The starting design is an 86-residue minibinder that lays its first helix and first strand against its target, a glutathione S-transferase domain protein from the Terrabacteria group.

Target: MTEPLDRHAAGGLTFHLTPAEVWHRQANTDAYTPEAYPTDGFIHCTDGEANLLDVANRYYRADPRDYLVLDIDLSKVIAPVRYEDDNRIYPHIYGPLNPDAVVGIHRVKRDGNGAFVGVAGNG

Starting binder: GGEEEESEEEKALRWRIYQKYWPFLTRALREIPEESGGRLRVAEIRPLSDTKVEVEFENLDDDDEDSRLWVEIDFKKKKMTEIEAR

The two are predicted to dock like this:
């Protein structure tokens, strides 16, 4: 059995998808939780933009709301963070996200069929 | 949580604690690493009851168990107590 890496040794940038309204109503508080947090028990994050778009289209395509990508600096996250997958693509945050760990915010673009097609850079 | 998924009951307990006590908890979680010079990071938050958690801090430079810190936080009493490792 491979010894897992220290669950909190992960640094760097990860990404989280959220409806814009869910983020905006919580951004000026001490805590952000996505709508699924009470059911999931953690916040889903994804390393890599291509992986993120796959997640968006697999899970959120039917939701017509405007989505944001939150760029999260894992070294600033207060709650425990663990990579539970062998490929280390999907860090889980086991608690509310402190908003000051968010270091970038981008809109996610959709096409005429509702598919997520990219992350808006300069707006 | 250890090596297993949390039960639905454990998830609900942690959610209730976070909804009610996150402002106090987050202050405590920032202060302890700051007092250590930034070398400690939260490794685990374990609910003990509706009003208490155990927080395990790990040392960023050393994964030795002797370098870990366990703190009980009692939200009702607003008190933090270092727990001796055994």
């Amino acid at each position: 059995m491979t010894e897992p890496l220290d669950r909190h040794a992960a640094g760097g940038l990860t990404f989280h998808l959220t409806p814009a309204e869910v983020w905006h109503r919580q951004a000026n508080t001490d805590a952000y939780t996505p709508e699924a947090y009470p059911t999931d028990g953690f916040i889903h994050c994804t390393d890599g933009e291509a992986n993120l778009l796959d997640v968006a289209n697999r899970y959120y395509r039917a939701d017509p709301r405007d989505y944001l990508v939150l760029d999260i600096d894992l070294s600033k996250v207060i709650a425990p963070v663990r990579y539970e997958d062998d490929n280390r693509i999907y860090p889980h945050i086991y608690g509310p996200l402190n908003p000051d760990a968010v270091v970038g915010i981008h809109r996610v673009k959709r096409d005429g069929n509702g598919a997520f097609v990219g992350v808006a850079g300069n707006g | 949580g250890g090596e297993e998924e949390e039960s639905e009951e454990e998830k609900a307990l942690r959610w209730r604690i976070y909804q009610k006590y996150w402002p106090f908890l987050t202050r405590a979680l920032r202060e302890i690493p700051e007092e250590s010079g930034g070398r400690l990071r939260v490794a685990e938050i374990r609910p003990l009851s509706d009003t208490k958690v155990e927080v395990e801090f790990e040392n960023l430079d050393d994964d030795d168990e002797d370098s870990r810190l366990w703190v009980e936080i009692d939200f009702k009493k607003k008190k933090m107590t270092e727990i001796e490792a055994r």

All structures here are computed, and whether binding rises or falls is a prediction that no experiment has checked.

On the binder's helix, K11 hydrogen-bonds to the backbone of target T39, while W15, Y18 and W22 form an aromatic ridge against target residues including Y37, P38 and P96. Farther along, binder L29 and R30 rest on target I78, and R30 forms a salt bridge with target D100. From the binder's strand, V42 and I45 meet target P80, R41 reaches target H8, and E44 pairs with target R82. This design is the first parent sequence, and a candidate replaces the parent only by outranking it.

## Position 43

What does A43P do to the binder's strand? The candidate ranks far worse. Alanine only grazes target P80 and R82, but with proline the model finds no reliable placement for the binder. Proline lacks a backbone amide hydrogen and may distort the strand here.

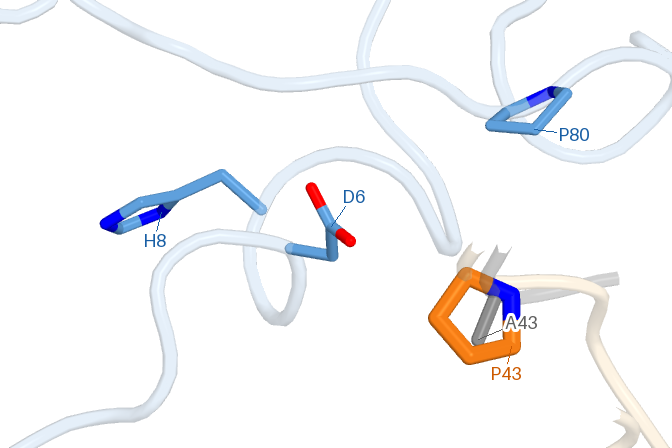
A43P near target D6, H8 and P80, with the old side chain gray, the new one orange and target residues blue. These views use one predicted model apiece and draw its polar contacts as dashes; the discussion ignores those that don't recur across predictions.

## Positions 14 and 30

Suppose the helix takes R14E and R30Y? The pair is predicted to weaken binding greatly, leaving the binding mode uncertain. Binder R14 only brushes target Y37, whereas R30 lies on target I78 and pairs with D100. Tyrosine cannot form that salt bridge, a plausible cost, though the charge reversal at 14 may also matter.

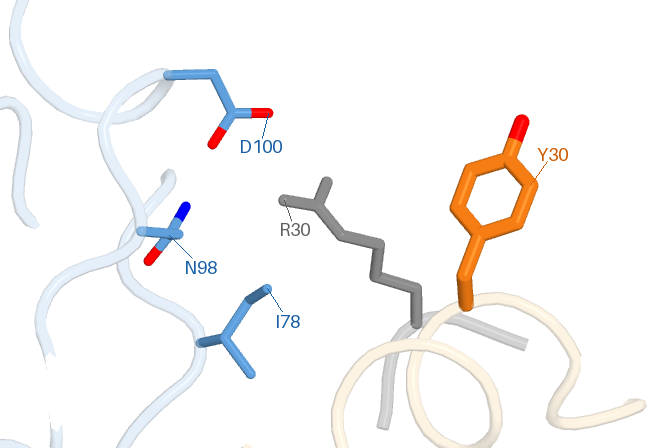
R30Y beside target I78, N98 and D100, with the candidate laid onto the parent's pose.

## Positions 15 and 23

How do W15D and P23K fare? By the model, this candidate is far less likely to bind, and it has no dependable pose. Binder W15 covers target T33, Y37 and P38, while P23 hardly reaches target D30. A small, charged aspartate probably suits that ring-lined patch poorly, but lysine's share is unknown.

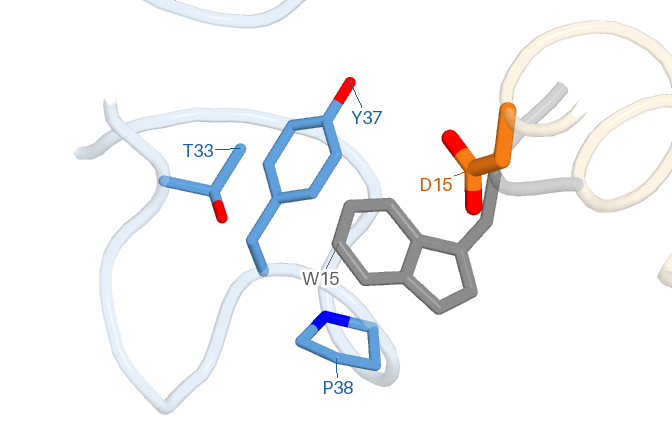
W15D beside target T33, Y37 and P38.

## Positions 15 and 18

What about W15Y with Y18V? This ranks far worse, with no trustworthy docking. Both substitutions shrink the aromatic ridge. Binder Y18 lies against target Y37, G95 and P96 and hydrogen-bonds to the backbone of Y94, and valine has neither the ring nor the hydroxyl to do the same.

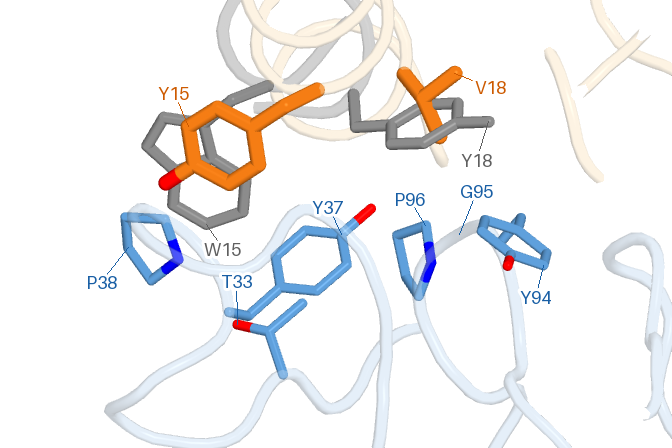
Y18V and W15Y with target T33, Y37, P38, Y94, G95 and P96.

## Position 33

What follows from P33R in the helix? It is predicted to strengthen binding. Proline has no lasting contact with the target, whereas arginine hydrogen-bonds to the backbone of target S75 and leans on I78. Its reach probably helps, and removing proline may also steady the helix. P33R joins the parent sequence.

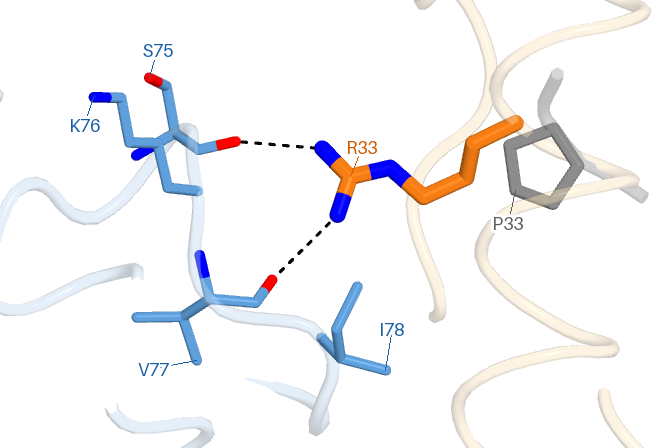
P33R beside target S75, K76, V77 and I78.

## Positions 26 and 41

How does the new parent take T26A and R41W? The candidate ranks better. Binder position 26 skims target I78 both before and after. Binder R41 has no steady partner in this parent, while tryptophan settles against target S75. That added surface may explain the gain, despite binder W22 losing contact with target D30, but neither substitution is tested alone. Both are carried forward.

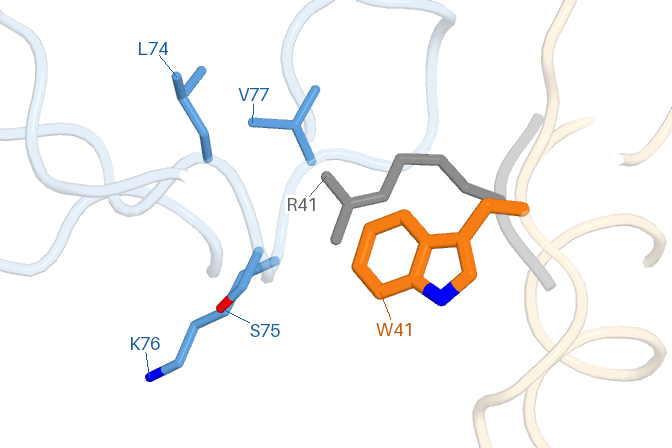
R41W beside target L74, S75, K76 and V77.

## Positions 15 and 41

What if two tryptophans become tyrosines, through W15Y and W41Y? The result is expected to be a weaker binder. Binder Y41 keeps contact with target S75 and adds a hydrogen bond to its backbone, but Y15 holds only target Y37 and P38, giving up T33. Binder K11 also loses its bond to target T39, and binder Y18 slips off target Y37. These losses seem to outweigh the gains, which include binder R33 bonding to target S75 and binder L60 touching target A10.

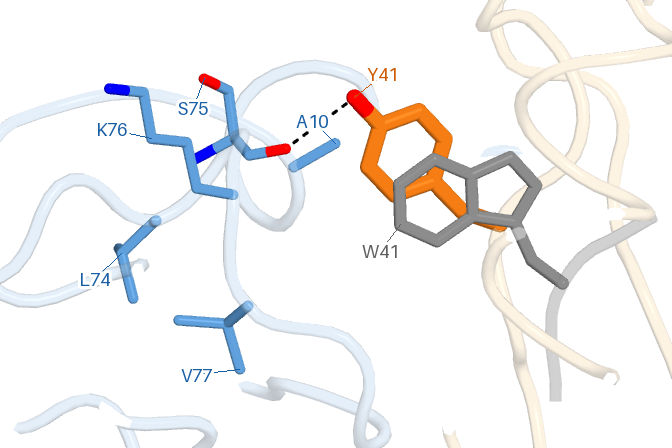
W41Y beside target A10, L74, S75, K76 and V77.

## Positions 30 and 33

What happens with R30H and R33V? Together they are predicted to be very harmful, and the model cannot seat the binder with confidence. In the parent, binder R30 pairs with target D100, and R33 now hydrogen-bonds to the backbone of target V77. Histidine is shorter and mostly neutral, and valine's side chain cannot hydrogen-bond, so either loss could matter.

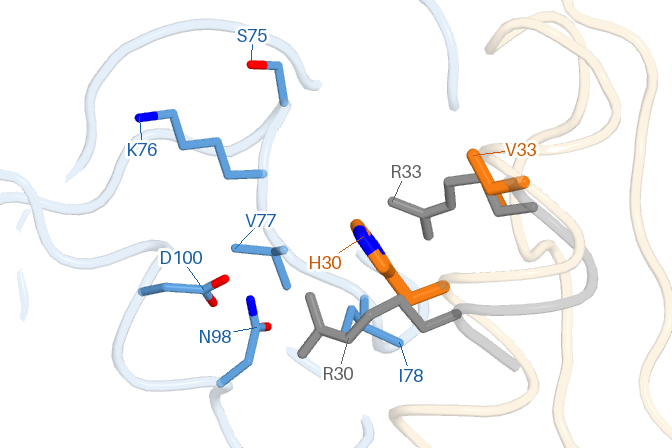
R30H and R33V with target S75, K76, V77, I78, N98 and D100.

## Positions 33 and 42

And R33H combined with V42R? This candidate ranks far worse. Binder H33 loses the bond to target V77. Binder R42 bonds to the backbone of target V77 and I78 and rests on I78, but abandons valine's contact with P80. The new hydrogen bonds apparently do not repay what is lost.

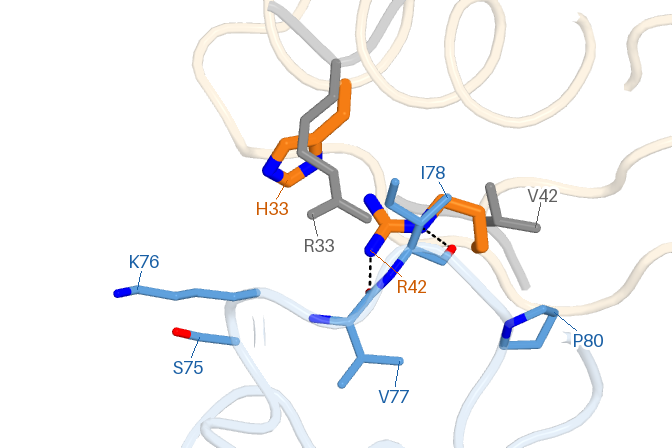
V42R and R33H with target S75, K76, V77, I78 and P80.

## Positions 15 and 67

Where do W15F and S67A leave the design? It is expected to be a much weaker binder. Binder loop position 67 stays clear of the target either way. Like tyrosine before it, F15 keeps target Y37 and P38 but misses T33, and again binder K11 loses target T39 and binder Y18 loses target Y37. The repetition suggests that tryptophan's larger ring system supports its neighbors too.

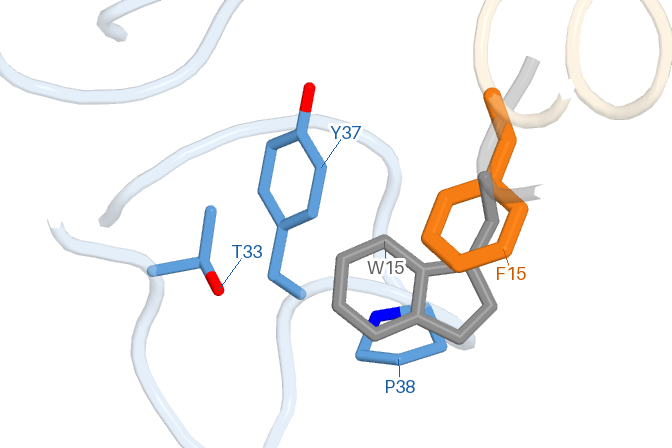
W15F beside target T33, Y37 and P38.

## Positions 2 and 26

What comes of G2T and A26E? The pair is predicted to be harmless, ranking about level with the parent. Binder position 2 stays off the interface. Binder E26 presses on target I78 more than alanine does, but brings its negative charge near target D100, and binder W22 loses contact with I78. These effects may cancel, and the parent stays.

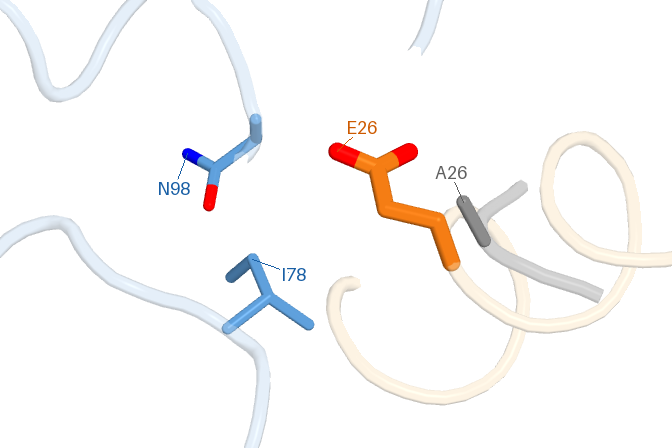
A26E beside target I78 and N98.

## Positions 42 and 50

What do two prolines, V42P and D50P, bring? They are predicted to be helpful. Binder P42 sits on target P80 just as valine does, and loop position 50 remains away from the target, so the contacts do not explain the gain. Either proline might stiffen the backbone in a useful shape. Both enter the parent sequence.

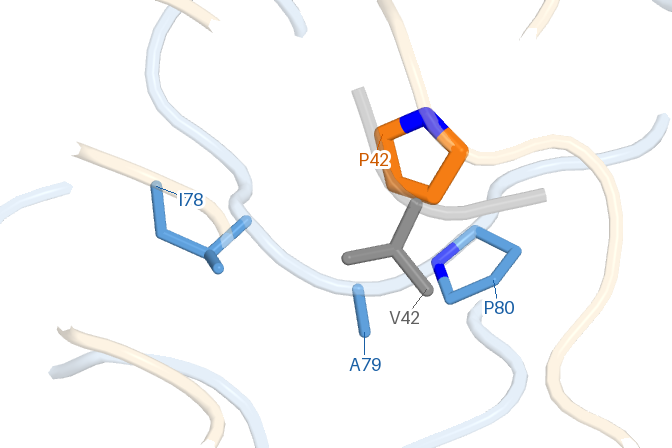
V42P beside target I78, A79 and P80.

## Positions 18 and 42

How does this parent respond to Y18T and P42L? It becomes far less likely to bind, by the model, and its placement is unresolved. Threonine is probably too short to replace tyrosine across target Y37, Y94, G95 and P96. Leucine also changes the residue facing target P80, so the cause cannot be pinned on position 18.

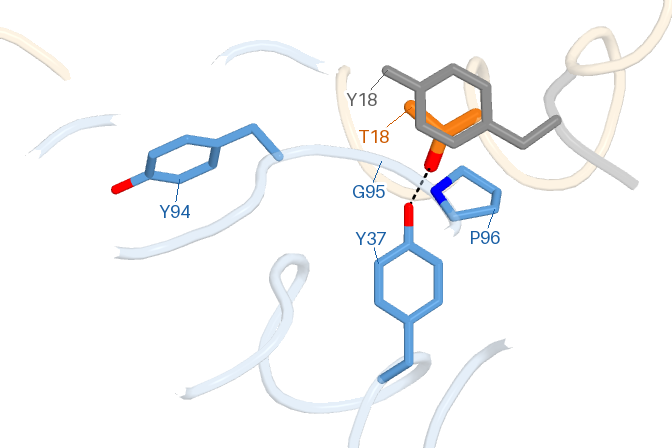
Y18T beside target Y37, Y94, G95 and P96.

## Positions 5 and 42

What if E5G accompanies P42L? The candidate ranks far worse. Binder position 5 has no steady contact before or after. Binder L42 touches target A79 as well as P80, while binder K11 comes off target G41. These small shifts do not readily explain so large a drop.

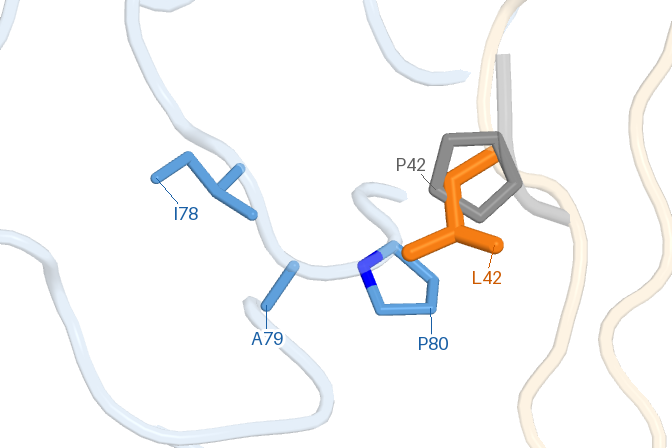
P42L beside target I78, A79 and P80.

## Positions 26 and 45

What is the effect of A26I with I45W? Predicted binding weakens sharply, and no convincing complex emerges. Binder A26 lies just within reach of target I78, and binder I45 rests on target P80. Both replacements are bulkier, so crowding at either site is possible.

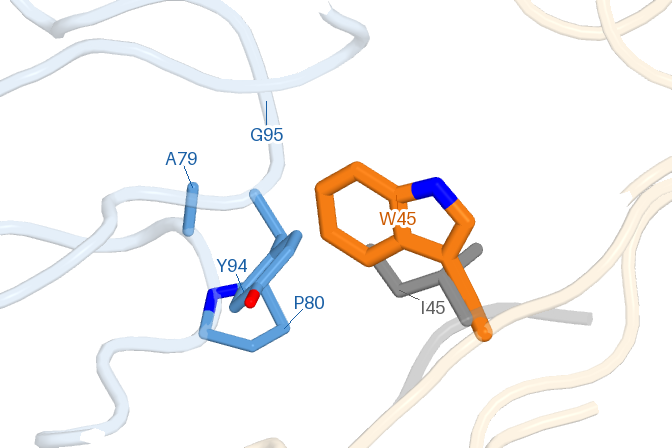
I45W beside target A79, P80, Y94 and G95.

## Position 42

What does P42L do by itself? It ranks far worse. Leucine again meets target A79 and P80, but neighboring binder W41 leaves target A9 and S75 for R7. Since both valine and proline serve here, leucine's greater length may be what unsettles the strand. This substitution alone could account for the drops in the other candidates carrying it.

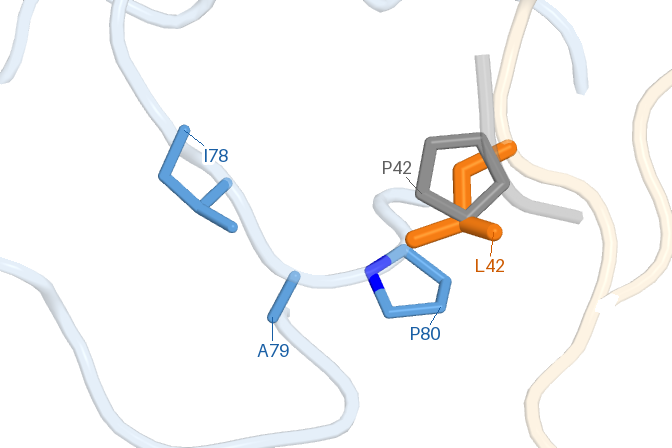
The lone substitution P42L with target I78, A79 and P80.

## What the predictions favor

The best design carries T26A, P33R, R41W, V42P and D50P. It ranks far better than the start, and its interface is modelled with confidence.

Final binder: GGEEEESEEEKALRWRIYQKYWPFLARALREIREESGGRLWPAEIRPLSPTKVEVEFENLDDDDEDSRLWVEIDFKKKKMTEIEAR

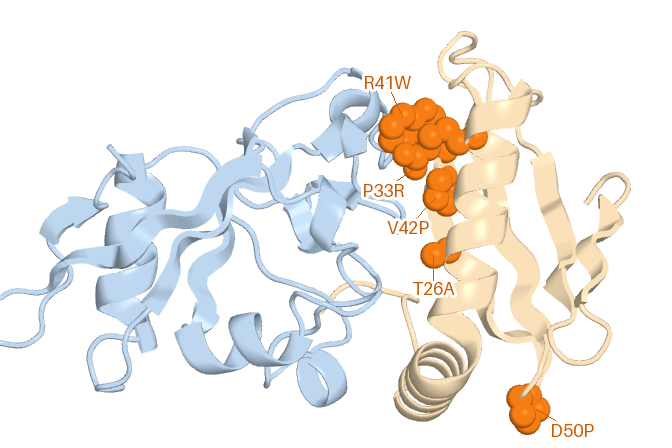
The final complex, with the target pale blue, the binder pale orange and side chains that differ from the start as orange spheres.

On the binder's helix, the predictions favor large aromatics: W15 over target T33, Y37 and P38, and Y18 against Y37 and the Y94 to P96 loop. Binder K11 and W22 flank them, though neither is varied. Around target I78, the favored arrangement is nonpolar L29 with long, positive side chains at 30 and 33, reaching target D100 and the V77 backbone.

On the strand, the best design sets W41 against target H8, A9 and S75, with compact P42 and nonpolar I45 on target P80. Binder L60 adds loop contact with target D6 and A9.

The clearest things to avoid are proline at 43 and leucine at 42. On the evidence of paired substitutions, the predictions also disfavor smaller residues at 15 or 18, loss of the arginines at 30 and 33, arginine at 42, and added bulk at 26 and 45 together.